Side-chain replacements in a minibinder for nucleoside 2-deoxyribosyltransferase

The target was nucleoside 2-deoxyribosyltransferase from the Patescibacteria group.

Target sequence: MPRNKNRCQVYFSAPSSFLREHKETLEKIVAAINRAGGKLTLKWFEDKHKLSPEGIFTQAIEGIKSADIVVAEISYPSTGVGQQIALALSWKIPVIALHKKGTEGPSRFTVGFQSELFSSFEYSEDELPKLLENQFSAVLKSGYVKFNFIATREINDYLEEKSKAAGISKSQYLRDILRFWIDKHEDRKEENT

Starting binder sequence: SDEEKSIKKFALANMFMGQGKDEEEAKRIAKAKVDEYIEKGEDFADLVIEMYREYLESLEDER

The two are predicted to dock like this:
Amino acid sequence: MPRNKNRCQVYFSAPSSFLREHKETLEKIVAAINRAGGKLTLKWFEDKHKLSPEGIFTQAIEGIKSADIVVAEISYPSTGVGQQIALALSWKIPVIALHKKGTEGPSRFTVGFQSELFSSFEYSEDELPKLLENQFSAVLKSGYVKFNFIATREINDYLEEKSKAAGISKSQYLRDILRFWIDKHEDRKEENT
Amino acid sequence: SDEEKSIKKFALANMFMGQGKDEEEAKRIAKAKVDEYIEKGEDFADLVIEMYREYLESLEDER
Repeated sequence: MPRNKNRCQVYFSAPSSFLREHKETLEKIVAAINRAGGKLTLKWFEDKHKLSPEGIFTQAIEGIKSADIVVAEISYPSTGVGQQIALALSWKIPVIALHKKGTEGPSRFTVGFQSELFSSFEYSEDELPKLLENQFSAVLKSGYVKFNFIATREINDYLEEKSKAAGISKSQYLRDILRFWIDKHEDRKEENT
Repeated sequence: SDEEKSIKKFALANMFMGQGKDEEEAKRIAKAKVDEYIEKGEDFADLVIEMYREYLESLEDER
């Protein structure tokens, strides 16, 4: 029997010094991630080994690539966090950026960016569990989820022909036609019939 | 598409601000890199990976 198939896989990005300089905040963020039903893809802040730059790079790549969402702590400038946000966005993995109330915070450019892949929130530690629960639930509902079904030959042949003609994968074509169907049957118009 | 370009510029700008560049400089460099990358037709994720690896290597070199 499969278990935890739909647990939200979370990569937590924060400055490497965060454990040392902001230990209590880190612990509360990790606890909030766990309480929200998230599973960390990498616990870089535990039992940290002295890794070469290549080892650190490999762990980060694997941790981010396997995540459903990245939670990034951006209260303080960090080269590593900036790089990891860029990696996540390059793979179209959504990023939730958190900046703590009372800190100088991120640039206005970062906070003001509008995207389905990037959201930023000012937080207090008391608000974290609810905030993350809402965000992880939203990601699981709207993000990519593995779904197995047995297609009929007719369905498979249609998808193969149409996706090839469109220059995309069968999976992408299927997502596109289902998105169109969903949009067509969603009631969003109040001024038109 | 314009939205894909906007996300890529945002990603690179955040990367450069994380390296210590101010917002205006980060945005300028990010735009230039995205325009260059589009001309070359390379994979954007591979570009970001190479820049991250190069950054980590520069820290080790200390030249």

All structures and binding outcomes here were computed predictions, and none was measured in an experiment.

Round 1 made the binder replacements S6A, F10W and E60A. In the first helix, S6 grazed target F113, and F10 lay against target L89, F109, T110, F113 and F118. E60, in the third helix, touched target P53. Predicted affinity was essentially unchanged, so the starting sequence remained the working design. W10 added target I85 and hydrogen bonds to the backbone of target F109 and T110, while A60 lost its contact. Gains and losses may have cancelled.

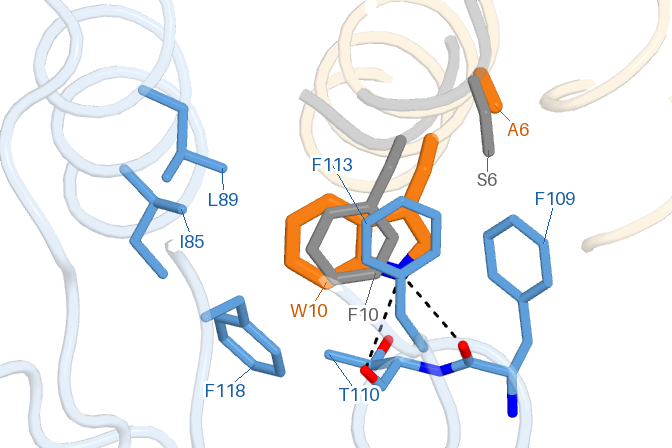
F10W and S6A near target I85, F109, T110 and F113, with old side chains in gray, new ones in orange and target residues in blue. Here and below, any dashes link polar atoms that lie close in one sampled model; the text counts only contacts that most of the models share.

Round 2 combined F10L, A11L and A13L in the first helix. F10 occupied its largely hydrophobic patch, A11 touched target A86 and L89, and A13 met target F109. Predicted affinity was far lower, and the binder could not be placed reliably. Losing the aromatic ring, crowding the alanine sites, or both could have been responsible.

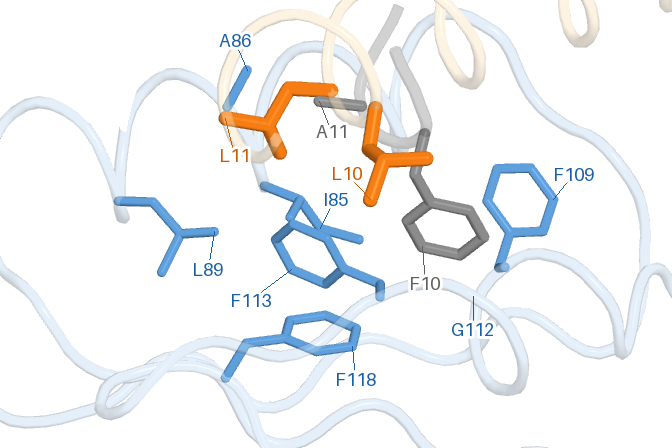
F10L and A11L beside target A86, L89, F109 and F118.

Round 3 tried F10N with F44Y and R53L in the third helix. F44 had touched target S90, while R53 had contacted target F57 and formed a salt bridge with target E54. The result was much lower predicted affinity, with no dependable bound structure. A small polar asparagine probably suited the hydrophobic patch poorly, though its effect was not isolated.

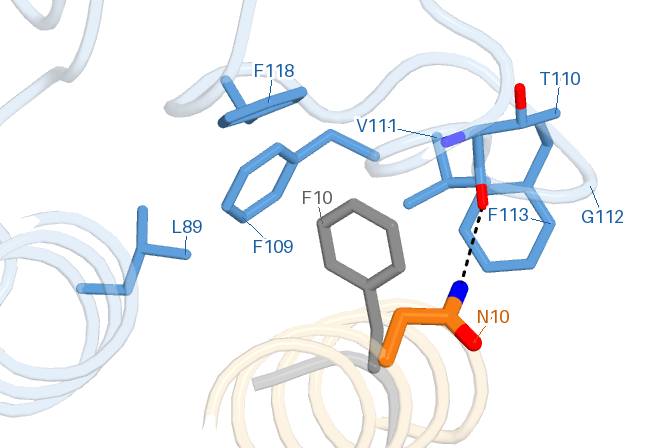
F10N among target L89, F109, F113 and F118.

In round 4, F10W came with S1N and K27E. S1 had no lasting contact, and K27, in the second helix, leaned on target F109. Predicted affinity fell. W10 again reached target I85 and E27 still touched target F109, so the contacts did not explain the decline.

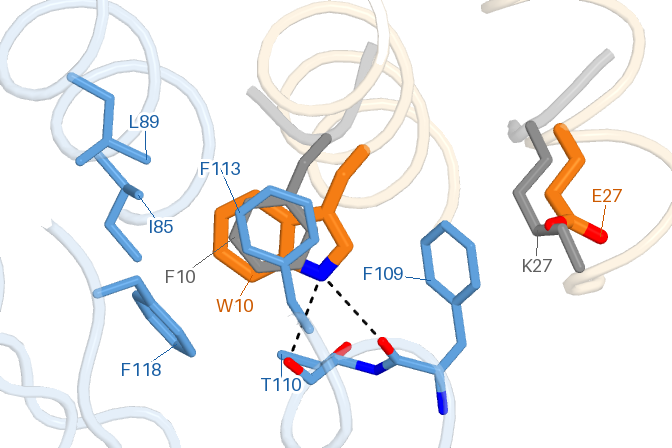
F10W and K27E with target I85, L89, F109 and F113.

Round 5 paired F10W with L56F, at a third-helix leucine resting on target F57. This variant had lower predicted affinity. W10 made the same contacts as in round 1, but F56 no longer held against the target, suggesting that the rigid ring fitted less well than leucine.

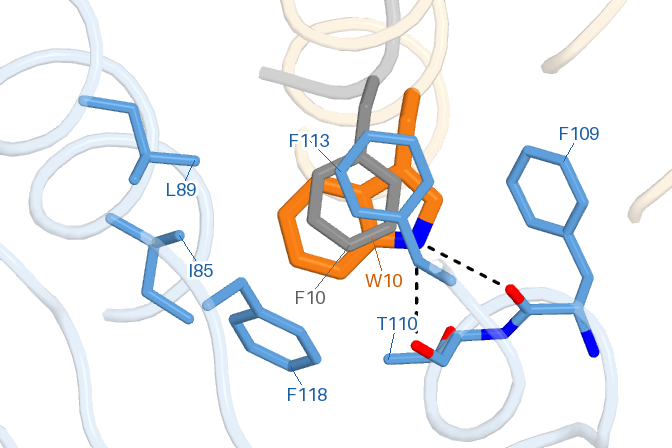
F10W near target I85, F109, T110 and F118.

Round 6 introduced M15Y, G18N and E23Y. In the first helix, M15 lay against target G82, Q83 and A86, and the G18 backbone hydrogen-bonded to target T79. E23, in the second, touched target F109. Predicted affinity dropped sharply, and no trustworthy arrangement emerged. Larger side chains may have lacked room where the first helix approached the target closely.

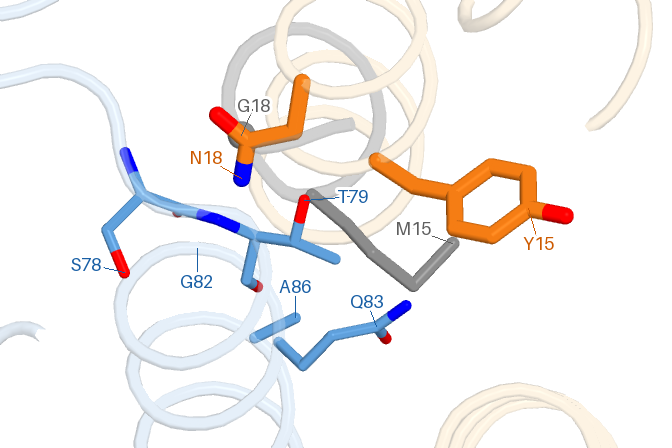
G18N and M15Y, with the variant overlaid on the earlier design's pose, near target T79, G82, Q83 and A86.

Round 7 tested K27R, Y55K and E60D. K27 touched target F109, E60 touched target P53, and Y55, in the third helix, both rested on and hydrogen-bonded to target T79. Predicted affinity came out lower. R27 and K55 kept their neighbours, but the hydrogen bond disappeared and D60 made no stable contact. These losses may have contributed, as may binder E3 now lying near the similarly charged target E116.

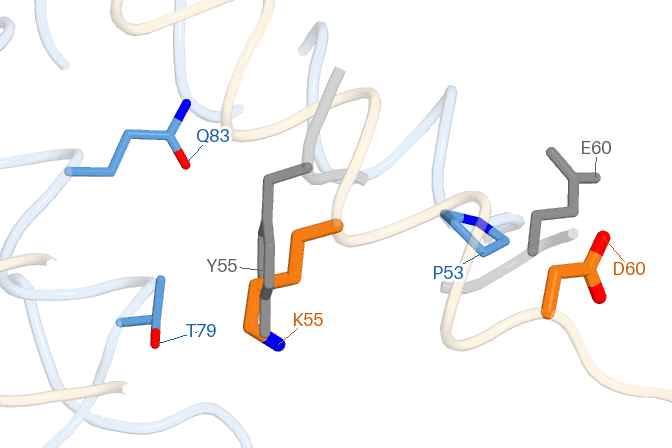
Y55K and E60D beside target P53, T79 and Q83.

Round 8 made N14W and V48A. N14, in the first helix, had hydrogen-bonded to target T110, and V48, in the third, had touched target A86 and L87. Predicted affinity was far higher, and this became the working design. W14 nestled among target I74, Y76, P77, S78, V81, G82, G105, P106 and F109, while A48 kept only target L87. Binder F10 traded target T110 for P106, and binder I7 gained target F118. The broad indole ring probably filled a pocket that asparagine could not, although the smaller A48 may also have helped the binder settle.

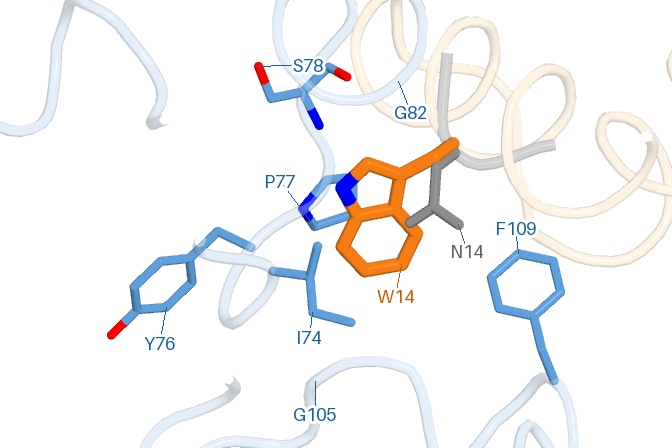
N14W, with the old binder overlaid on the new pose, among target I74, Y76, P77, G105 and F109.

Round 9 applied F10E and Y55M to the new working design, in which F10 touched target P106, F109, V111 and F118, and Y55 touched target T79. Predicted affinity was much lower, and the binder's position became uncertain. The cost of burying a carboxylate among nonpolar groups was a plausible cause.

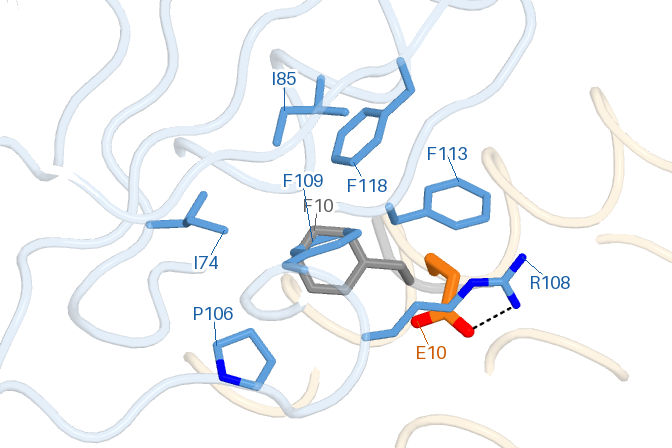
F10E near target I74, P106, F109 and F118.

Round 10 brought E3D, E4R and F10M to the first helix. E3 brushed target Q114, E4 formed a salt bridge with target K92, and F10 sat in its nonpolar site. A large fall in predicted affinity followed. Neither D3 nor R4 engaged the target, and M10 retained only target F118. Both the broken charge pair and the missing ring could have mattered.

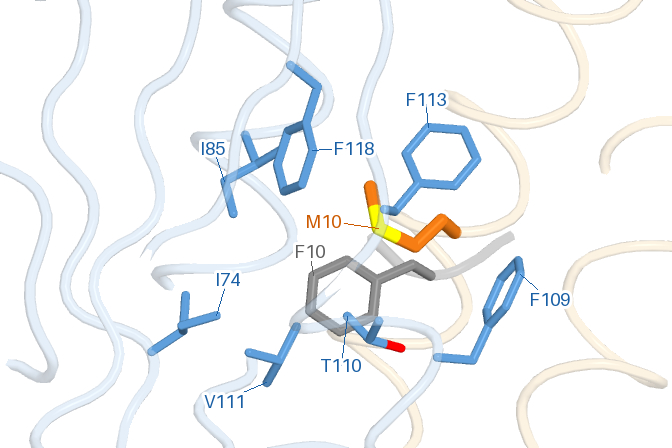
F10M beside target F109, V111, F113 and F118.

The replacements in round 11 were A48Q and E60K. A48 contacted target L87, while E60 only skimmed target P53. Predicted affinity decreased. Q48 added target A86, but K60 had no lasting partner, and binder S6 and Y55 lost contact with target F113 and T79, respectively. The longer, polar glutamine may have nudged the binder out of position.

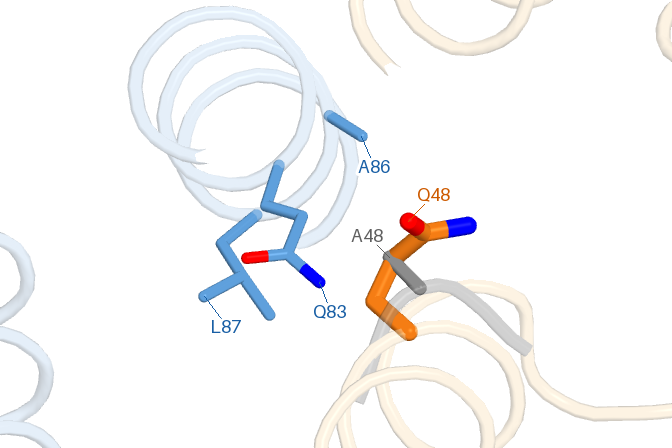
A48Q with target Q83, A86 and L87.

Round 12 altered the third helix with Y52D and L56H. Both original residues rested on target F57, and Y52 also met target Q83. Predicted affinity was lower than for the working design. D52 kept only target Q83, and H56 disengaged. These more polar side chains probably left the ring of target F57 less well covered.

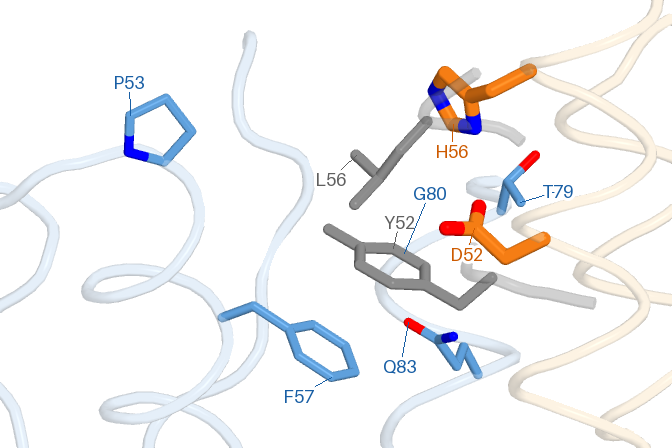
Y52D and L56H near target F57, T79 and Q83.

Round 13 combined E3R, S6T and I7L early in the first helix. E3 grazed target Q114, S6 contacted target F113, and I7 lay against target L89, F113 and F118. Predicted affinity rose, and all three replacements joined the working design. R3 had no stable partner, T6 brushed target T110, L7 kept target L89 and F118, and binder Y52 gained target G80. The contacts offered no clear explanation, though leucine generally favors a helix more than isoleucine does.

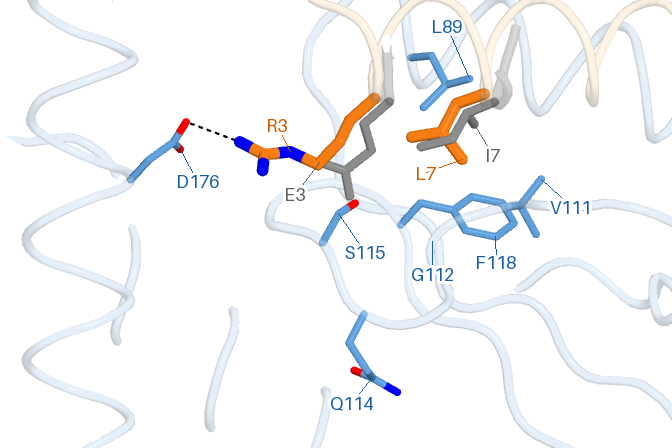
I7L and E3R beside target L89, Q114 and F118.

Round 14 tried G18R and K27L. G18 lightly touched target P77, S78 and T79, while K27 leaned on target F109 and hydrogen-bonded to the backbone of target R108. Predicted affinity fell steeply, leaving no reliable placement. Arginine may have been too large for the glycine site, as suspected for asparagine earlier, and leucine could not supply lysine's hydrogen bond.

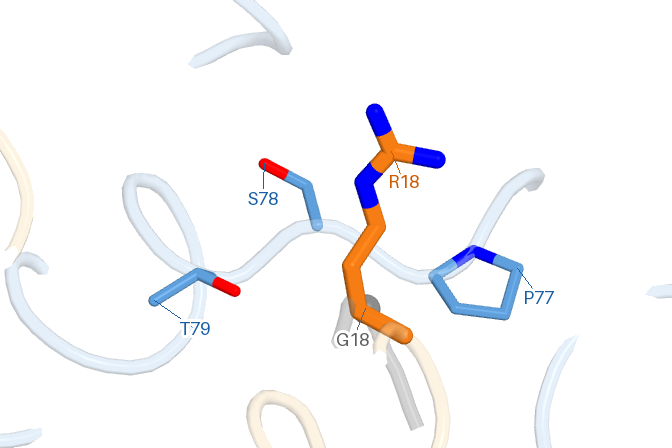
G18R next to target P77, S78 and T79.

Round 15 joined F10W with M17E, also in the first helix. F10 now touched target P106, F109 and F118, and M17 touched target P77 and F109. The pair lowered predicted affinity. W10 reached target I74, I85 and R108 and hydrogen-bonded to target T110, while E17 gave up target F109 and formed a salt bridge with target R108. Binder W14 lost target S78 and binder F44 lost target S90, so the new interactions may have disturbed the existing fit.

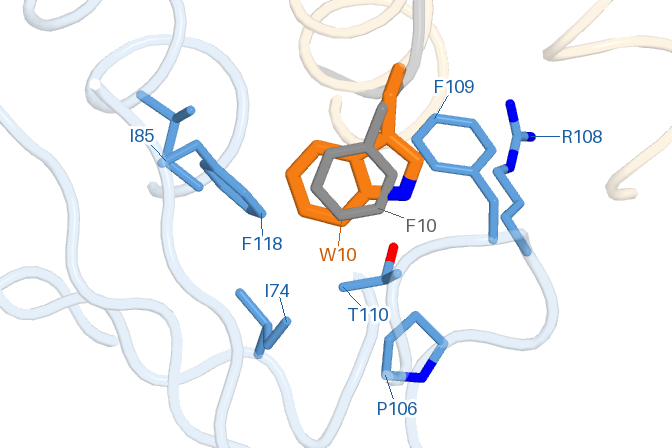
F10W among target I74, I85, R108 and T110.

Round 16 made F10W at that same site with K21I, at a loop residue without a steady target partner. Predicted affinity was again lower. W10 gained target I74, I85 and F113 but lost P106, and I21 stayed unengaged. Binder E23 and K27 lost their polar bonds to target R108, and binder F44 left target S90, perhaps because the larger ring shifted the binder.

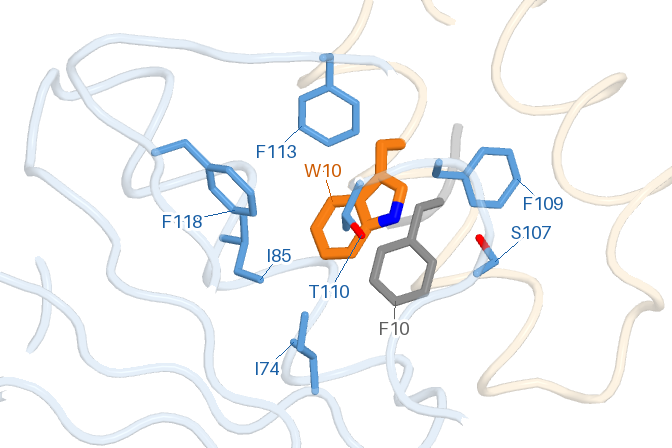
F10W with target I74, I85, F109 and F113.

Round 17 grouped F10W with K27E and Y52G. K27 had contacted target R108 and F109, and Y52 had covered target F57, T79, G80 and Q83. Predicted affinity stayed about level, and the working design was kept. W10 added target I74 and I85, E27 formed a salt bridge with target R108, and G52 made only glancing contact. The new interactions may have offset the missing tyrosine.

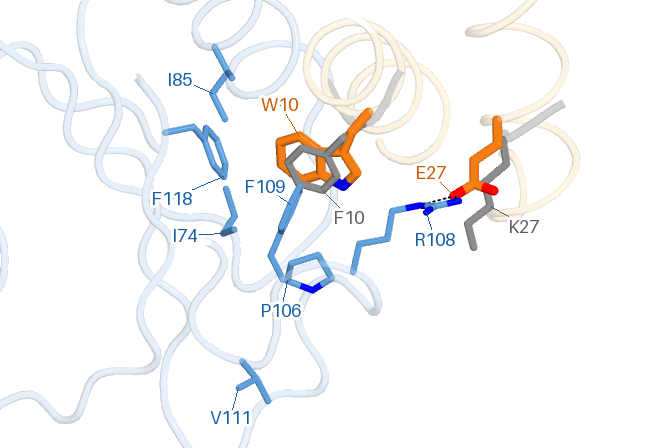
F10W and K27E near target I74, I85, R108 and F109.

Round 18 tested A11G and E23L. A11 sat against target I85 and A86, and E23 formed a salt bridge with target R108. Predicted affinity proved far lower. G11 only skimmed the target, L23 touched target R108 and F109 without a charge pair, and binder K27 lost its hydrogen bond to target R108. The lost polar bonds, the missing methyl group and glycine's tendency to loosen helices were all possible causes.

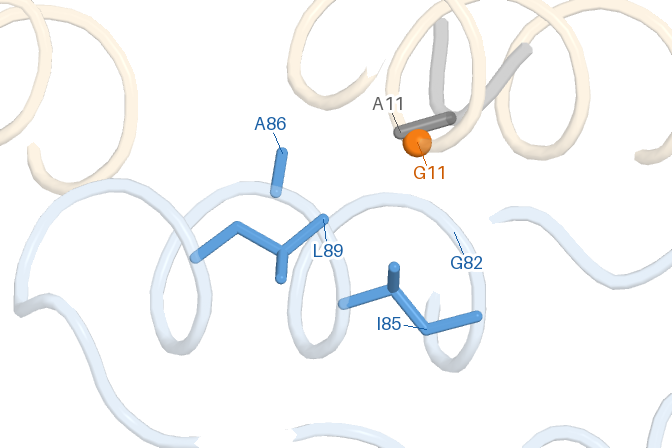
A11G beside target G82, I85, A86 and L89.

The best design overall came from round 13 and carried E3R, S6T, I7L, N14W and V48A. Its predicted affinity was far higher than that of the starting binder, and its interface was modelled with confidence.

Final binder sequence: SDREKTLKKFALAWMFMGQGKDEEEAKRIAKAKVDEYIEKGEDFADLAIEMYREYLESLEDER

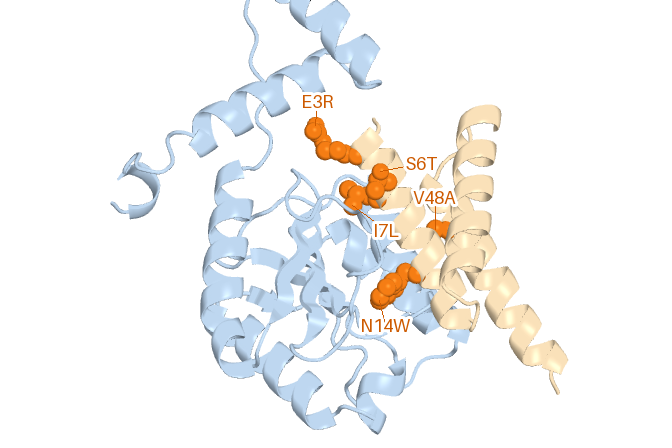
The whole final complex, with the target in pale blue, the binder in pale orange and side chains that differ from the start as orange spheres.

For this target, the predictions favored a first helix with a hydrophobic face: tryptophan at binder position 14 in the pocket around target I74, P77 and P106, phenylalanine at 10 against target F109 and F118, and L7, M15 and M17 alongside. The largest gain came from W14 together with a small alanine at 48. In the third helix, binder I49, Y52 and Y55 covered the surface around target F57, L87 and T79. Binder E4 and E23 paired their negative charges with target K92 and R108, and binder K27 hydrogen-bonded to the backbone of target R108.

The predictions disfavored variants with nonaromatic residues at binder position 10, leucine or glycine in place of A11, larger residues at G18, or replacements of E4, E23, Y55 or L56. Tryptophan at 10 repeatedly added contacts, yet no variant carrying it had higher predicted affinity. Because every round changed several residues, these preferences for individual positions remained inferences.